A binder for this Cro/Cl family transcriptional regulator from Pseudomonadota faces a mixed chemical problem. The site spans helices, strands and proline-rich loops, where nonpolar side chains lie among charged ones. Covering the nonpolar surface is generally favourable, but any polar group that loses its water in the process needs a new partner.

The target sequence is: MTEGQAPVLRHLAANLKRLRQRAGLSQEQLSRLSGVSRRMLVGMEAGDSNVSLSTLDKVAAALGVLLPDLITDRSENPPRPVLAWTGRHRGSEAHLLQSVPASQLAELWEWVLMPGESYTSAADPAGWYEMVLVIEGELEITFADRVERLGPGQTLSYRSDRPFDYRPAADARVRFIRNVVI

The starting design, a 70-residue minibinder, is: MKEVARLKYVNKDGDQVHGTIFKDEETGTYALNAAYMKKGGKRAKVYALSNVAEKSVLEDLTELFAKQYL

This is the structural model for those sequences.
């Protein structure tokens, strides 16, 4: 492998074919939309990784996606937790742990909120649910009409189609597992 | 693998992009887990790459992802 270029593009062929087919486009149609030659697109889908960033940008734009979508490893689950958010207080973090197909998707998350931290959750679409399990500390979830407090080992499920807040219920950190079902 | 770097980008709206870079001590190559999360959101858009020879390539890619999402 080259020391930084060819390995970055190893997933390009599969991703490009999948994204093009999902868009309902032939290679020729994508060529016209992107301004990239049909020969180049055929080569890319056949595994030719001799491709410039400029070419990738044109193809991504024509597909209505971003460059990361063309180069990402689409393994079903990450081998390690994926840090996706940090709060204002050092140690407040959220990691995606697992994801599986469901009607649309089910995800498992680990959240840590340090004292003084809170997370305001915007309303999700109708039909979305969450479940939580507290591992350490005390969790307070504030809905418009009630407050729920959970200690270690306690769980709650609820519709997430309305706003609510997560925060530590005490002057100590809380660590909890959150499952999103859609 | 061993975590060797964390990158964070935040826009004015509070949306975040994170990149975590790992080193495979056996092969000497690097891997990236990157995520975009909208403020108040419950899900992240996740990207992953592995077997990259240079850490700086993954650092540059994370910045590029941030520019495209933020």
């Amino acid at each position: 492998m080259t020391e930084g270029q060819a390995p970055v593009l190893r997933h390009l062929a599969a991703n490009l074919k999948r994204l093009r087919q999902r868009a309902g486009l032939s290679q020729e149609q994508l060529s016209r939309l992107s301004g990239v030659s049909r020969r180049m697109l055929v080569g890319m889908e056949a595994g030719d990784s001799n491709v410039s960033l400029s070419t990738l940008d044109k193809v991504a734009a024509a597909l209505g996606v971003l460059l990361p979508d063309l180069i990402t490893d689409r393994s079903e689950n990450p081998p390690r937790p994926v840090l996706a958010w940090t709060g204002r207080h050092r140690g407040s973090e959220a990691h995606l742990l697992q994801s599986v197909p469901a009607s649309q998707l089910a995800e498992l998350w680990e959240w840590v909120l340090m004292p003084g931290e809170s997370y305001t959750s915007a309303a999700d679409p109708a039909g979305w649910y969450e479940m939580v399990l507290v591992i350490e500390g005390e969790l307070e979830i504030t809905f418009a009409d009630r407050v729920e407090r959970l200690g270690p080992g306690q769980t709650l499920s609820y519709r997430s189609d309305r706003p609510f807040d997560y925060r530590p219920a005490a002057d100590a950190r809380v660590r909890f597992i959150r499952n999103v079902v859609i | 693998m061993k975590e060797v770097a964390r990158l964070k980008y935040v826009n004015k709206d509070g949306d975040q992009v994170h990149g975590t870079i790992f080193k495979d001590e056996e092969t000497g190559t690097y891997a990236l887990n990157a995520a975009y999360m909208k403020k108040g959101g419950k899900r992240a858009k996740v990207y992953a790459l592995s077997n990259v020879a240079e850490k700086s390539v993954l650092e540059d890619l994370t910045e590029l992802f941030a520019k495209q999402y933020l």

Every structure and outcome here is predicted, and none comes from measurement. Each candidate carries one or more mutations in the binder and is compared with the template, the best design up to that point.

Q: Is any binding penalty predicted from L61Q?

A: Yes, a penalty, so the template stays. L61, on the binder's helix, rests against target V8, whereas glutamine finds no steady partner. Binder Y47 and A48 also lose contacts with target D69 and D73, respectively. A polar amide probably suits this nonpolar spot poorly.

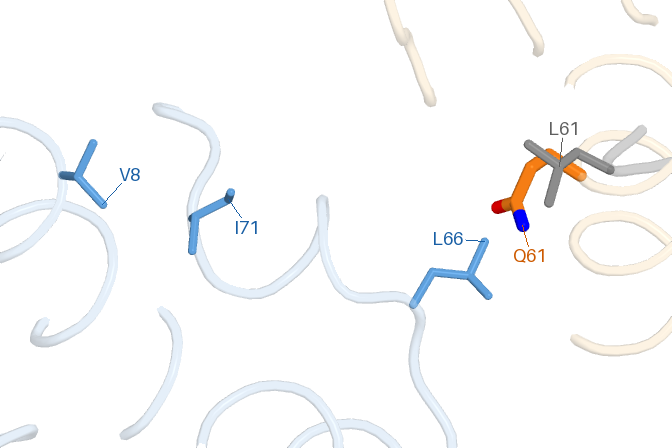
L61Q near target V8, L66 and I71, with the old side chain gray, the new one orange and target residues blue. In every panel, a dashed line is a polar contact in that particular model; the text follows the consensus of the predictions, so the two can differ.

Q: Is the F65V candidate modelled as a stronger binder than the template, or a weaker one?

A: Neither; it is about equivalent, and F65 is retained. This helix residue lies against target P68 and I71. Valine reaches only P68, which binder L64 now touches too. A smaller nonpolar side chain seems sufficient here.

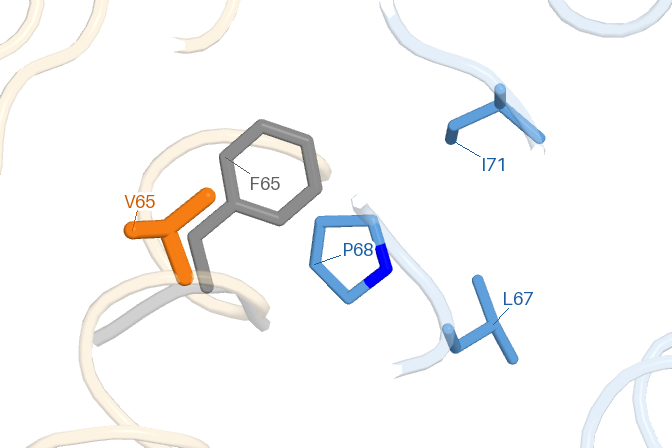
F65V beside target L67, P68 and I71.

Q: How do R6E, F22L and A35Y together affect the computed favourability of binding?

A: It falls sharply, and all are discarded. In the template, these strand residues touch target L83, R80 and A84, respectively, and binder R6 forms a salt bridge with target E93. The candidate cannot be placed reliably on the target, so its contacts are unknown. Charge reversal near E93 and crowding near A84 are plausible causes, but neither is isolated.

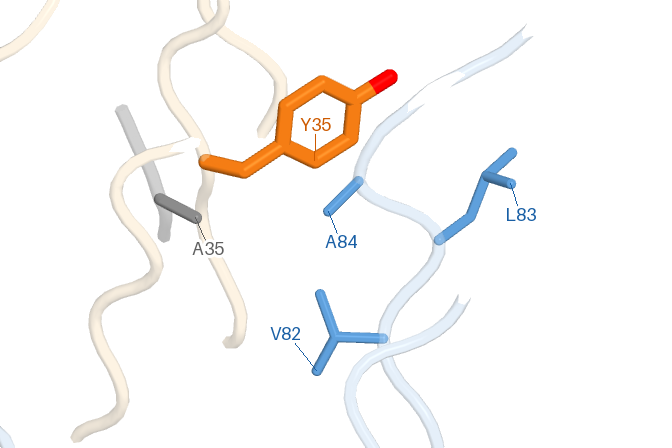
A35Y beside target V82, L83 and A84.

Q: Does A48Y represent an improvement in predicted binding?

A: Yes, and this candidate becomes the template. On the binder's fourth strand, position 48 keeps its backbone hydrogen bonds to target T72 and D73, while the new ring settles against D73, P78 and P79. Binder N33 gains a hydrogen bond to the target P79 backbone, although binder F22 leaves target R80. Aromatic rings pair well with prolines, which probably explains the gain.

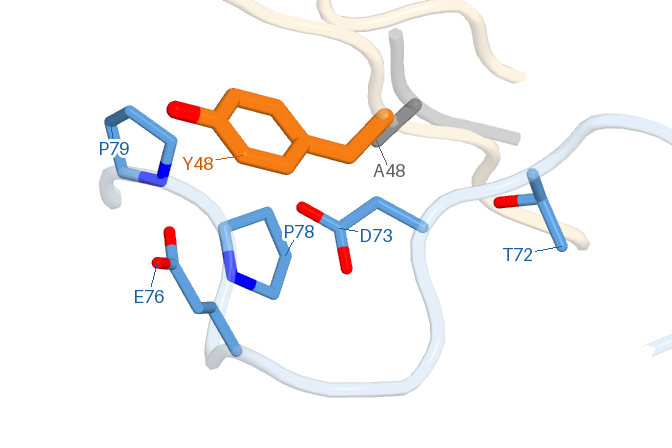
A48Y with target T72, D73, E76, P78 and P79.

Q: Would the predictions prefer V46T over the template for engaging the target?

A: No; neither is expected to bind better, so V46 stays. This fourth-strand valine sits against target V82, while threonine only grazes V82 and L96. Their similar branched shapes may explain why the looser contact is tolerated.

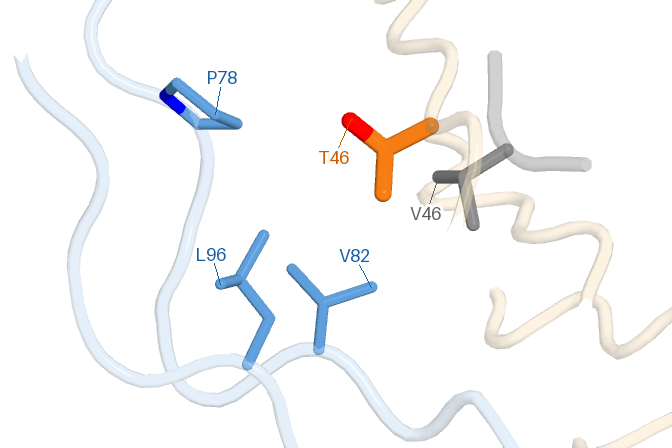
V46T near target P78, V82 and L96.

Q: Does A35L carry any predicted binding penalty?

A: Yes, a large one, and alanine is kept. A35, on the third strand, touches target A84. Leucine touches target V82 as well, and binder V46 gains target P78, so the contacts alone do not explain the loss. The space may be too tight to take a larger side chain without strain, which would also fit the candidate containing A35Y.

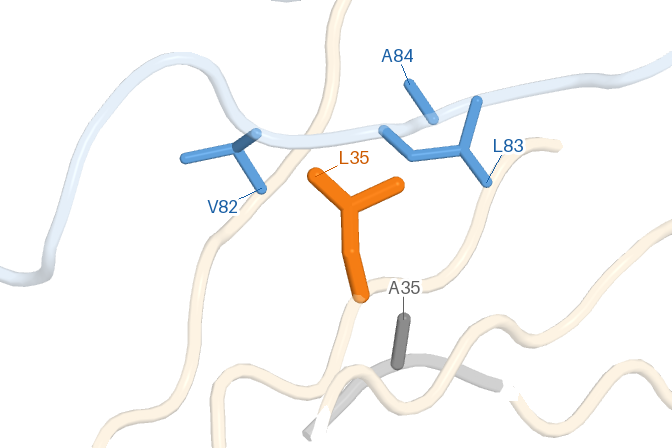
A35L beside target V82, L83 and A84.

Q: Which better describes G41S in the model, a stronger binder than the template or a weaker one?

A: A stronger binder, and it is carried forward. The template's loop glycine has no steady target contact, whereas serine restores a backbone hydrogen bond to target Y119 seen in the starting design. Since the bond uses the backbone, serine may help by restricting the loop's flexibility.

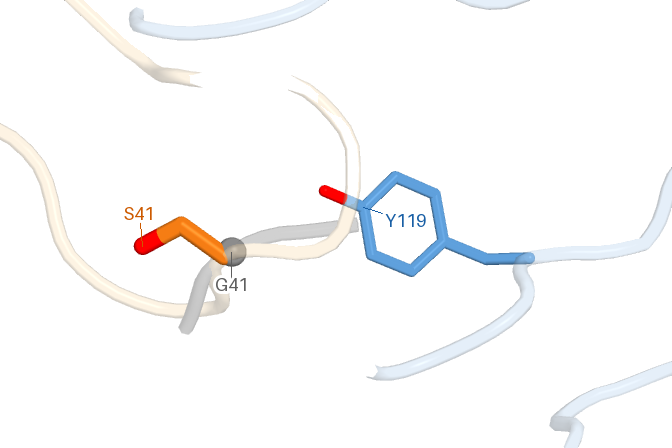
G41S near target Y119, with the old binder laid onto the new pose.

Q: What happens to the computed favourability of binding with R6V, K39Y and Q68H?

A: It drops steeply, so the template stands. On the first strand, valine only brushes target L83, where arginine made firmer contact. On the helix, histidine loses glutamine's hydrogen bond to the target L67 backbone and merely skims D57 and L67. The hydrogen bond from binder Y47 to target D69 also disappears. In the loop, tyrosine contacts target Y119 more fully than lysine and bonds to the T120 backbone. The losses apparently outweigh that gain, though no single mutation can be blamed.

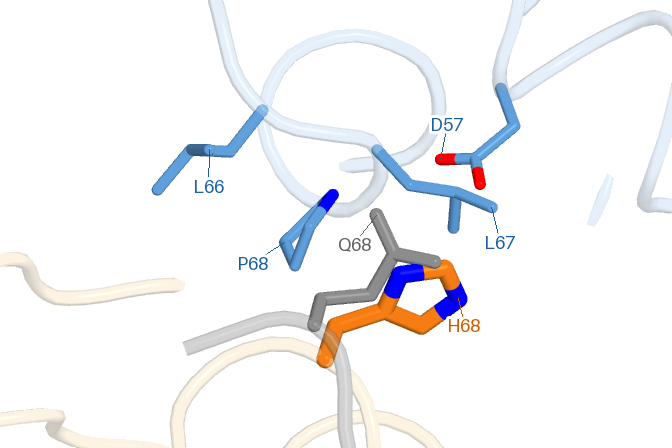
Q68H among target D57, L66, L67 and P68.

Q: Is the combination of Q16Y, M37L and Y47L an improvement in modelled binding?

A: No, it is a large regression and is dropped. On the second strand, Y16 keeps glutamine's contact with target W85 but loses its hydrogen bond to the T86 backbone. On the third, methionine touches target A84, W85, W109 and W111, while leucine retains only W85. On the fourth, L47 keeps target T72 and gains I71, but gives up P68 and the hydrogen-bonded D69. Lost hydrogen bonds and lost nonpolar contact could both contribute.

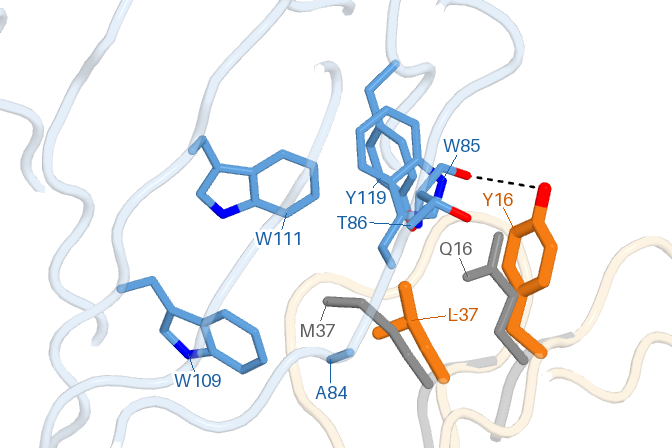
M37L and Q16Y with target A84, W85, T86, W109 and W111.

Q: Would Y48D be preferred over the template for engaging the target?

A: No, the template is predicted to bind far better and is kept. Aspartate touches only target P79, losing tyrosine's contacts with D73, E76 and P78 and the backbone hydrogen bonds to T72 and D73. A short carboxylate probably cannot cover the prolines, and the acidic residues of this target loop may repel it.

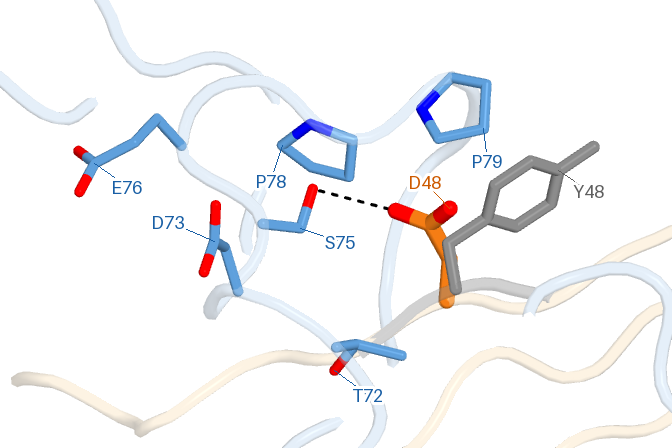
Y48D with target T72, D73, E76, P78 and P79.

Q: Is any binding penalty expected from F65H?

A: Yes, a penalty, so phenylalanine stays. Histidine keeps target P68 but loses I71, and binder M37 loses target W109. Valine also gives up I71, yet at no evident cost, so histidine's polarity is a likelier cause than that missing contact.

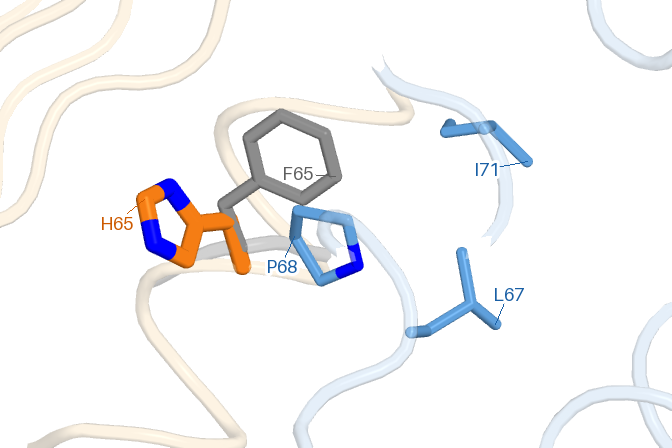
F65H beside target L67, P68 and I71.

Q: Is F65T predicted to make a stronger binder than the template, or a weaker one?

A: A weaker one, and it is set aside. Threonine holds neither target P68 nor I71, and binder M37, Y48 and Q68 lose contacts too. It resembles the tolerated valine in shape but carries a hydroxyl, which suggests that nonpolar character matters more than size at this helix position.

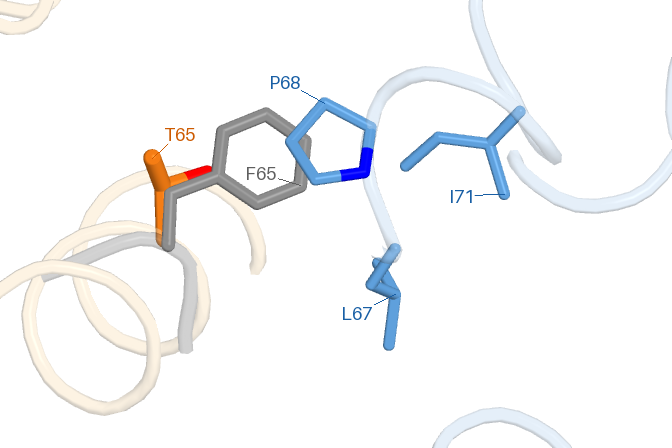
F65T beside target L67, P68 and I71.

Q: How does N33T affect the computed favourability of binding?

A: It is essentially unaffected, and N33 is retained. On the third strand, threonine keeps the contact with target V82 and trades asparagine's hydrogen bond to the P79 backbone for contact with P78. Binder F65 also loses target I71. These changes appear to balance.

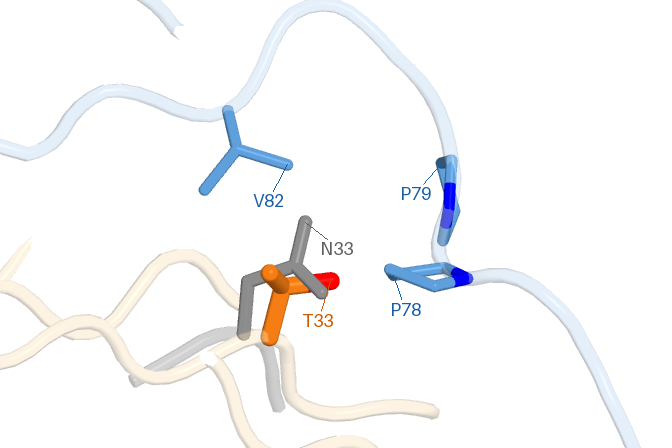
N33T near target P78, P79 and V82.

Q: Does M37V improve predicted binding to the target?

A: No; it is neither better nor worse, and methionine stays. Valine keeps target A84 but no longer reaches W85, W109 or W111. Meanwhile, binder R43 gains target W128, and binder V46 shifts from target V82 to L96. The tryptophan contacts at position 37 seem replaceable, which cautions against blaming M37L alone for the earlier regression.

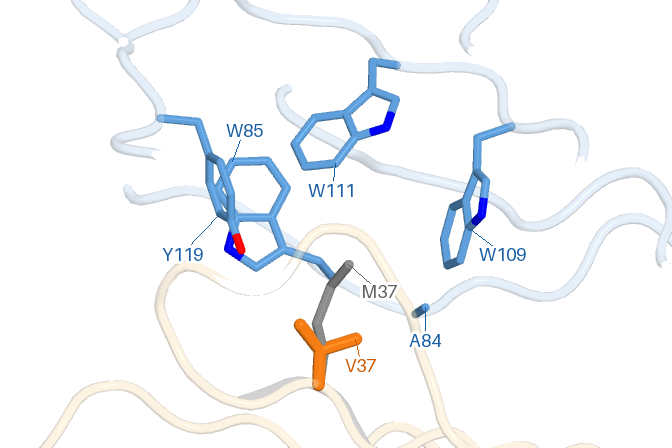
M37V with target A84, W85, W109, W111 and Y119.

Q: Would the model prefer K42R over the template?

A: Yes, it is predicted to bind better and becomes the template. The loop lysine already forms salt bridges with target D124 and E130, hydrogen-bonds to S121 and lies against F164 and Y166. Arginine keeps these, adds a hydrogen bond to the target A122 backbone and reaches W111, which binder M37 releases. Its flat guanidinium group, rich in hydrogen-bond donors, probably suits this acidic and aromatic pocket well enough to offset the nearby positive charge of target R178.

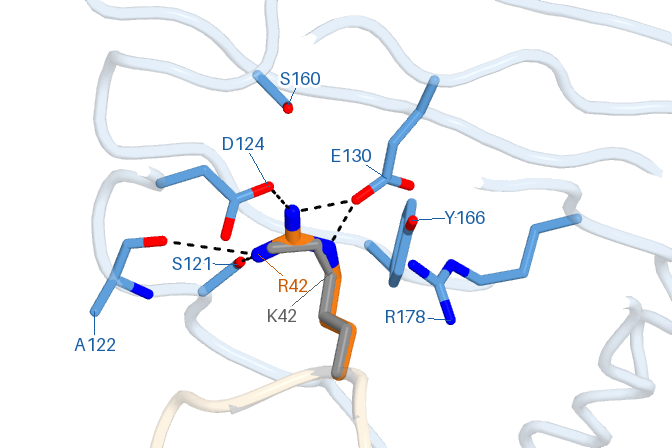
K42R among target S121, A122, D124, E130, Y166 and R178.

Q: Is there any computed binding penalty from F22Y, K39Y and Y69L together?

A: None; they bring a gain, and all are carried forward. On the second strand, Y22 touches target P79 as phenylalanine does. On the helix, L69 contacts target P68 in place of L66. In the loop, where lysine only grazes target Y119, Y39 lies against Y119 and T120 and hydrogen-bonds to the T120 backbone. Elsewhere, binder M1, M37 and R42 gain contacts, while binder S41 and Q68 lose their hydrogen bonds to target Y119 and L67, respectively. K39Y is a plausible contributor, but it is never tested alone and also appears in a candidate predicted to be far weaker.

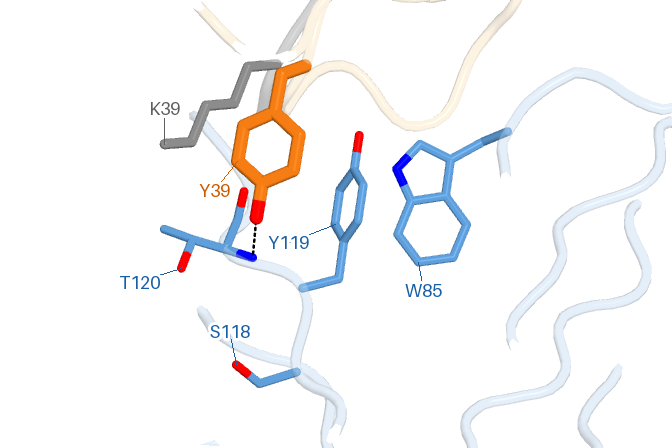
K39Y with target W85, S118, Y119 and T120.

Q: Is Q68N expected to give a stronger binder than the template, or a weaker one?

A: Neither; it is about equivalent, so Q68 stays. Both amides reach from the helix to hydrogen-bond with target D57 and touch L67, while contacts elsewhere are both gained and lost. The shorter side chain apparently does the same job.

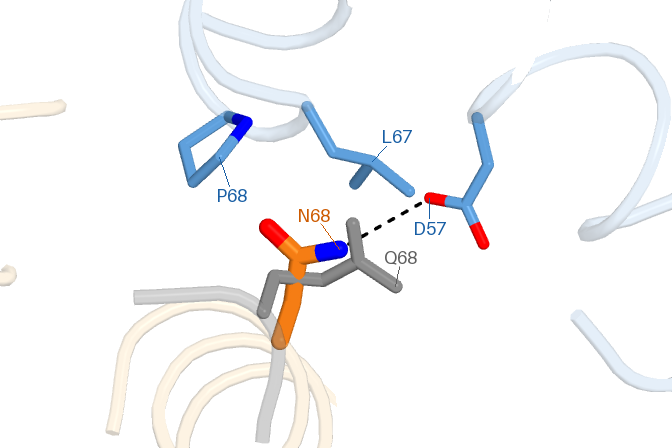
Q68N near target D57, L67 and P68.

The best design overall carries F22Y, K39Y, G41S, K42R, A48Y and Y69L. It is predicted to bind far better than the starting design, and its interface is modelled with confidence.

Its sequence is: MKEVARLKYVNKDGDQVHGTIYKDEETGTYALNAAYMKYGSRRAKVYYLSNVAEKSVLEDLTELFAKQLL

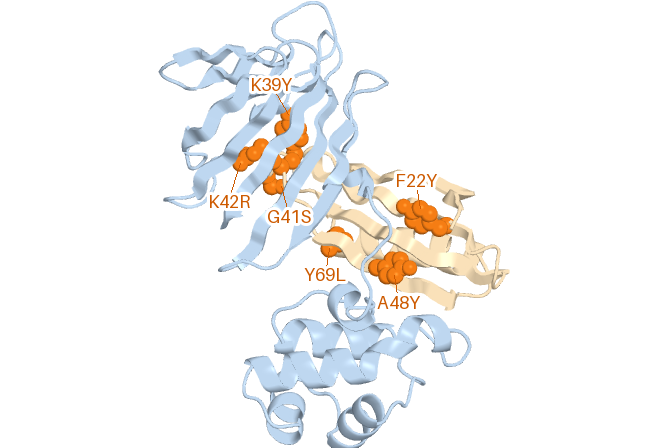
The whole final complex, with the target pale blue, the binder pale orange and side chains that differ from the start as orange spheres.

The predictions favour a binder that grips the target's loops. Tyrosine at binder position 48 covers target P78 and P79 while its backbone bonds to T72 and D73. Arginine at 42 engages the pocket around target D124 and E130, and serine is preferred to glycine next to it at 41. Tyrosines at 22 and 39 with leucine at 69 are supported only as a set.

On the binder's helix, the predictions favour nonpolar side chains facing target V8, P68 and I71: leucine at 61, and phenylalanine or valine at 65. Either amide serves at 68, and the strands tolerate threonine at 33 or 46, or valine at 37, each tried singly. The changes to avoid are added bulk at 35, aspartate at 48 and polar side chains at 61 or 65. The combinations that replace binder R6, or Q16 together with Y47, are also strongly disfavoured, although the share of each mutation remains unresolved.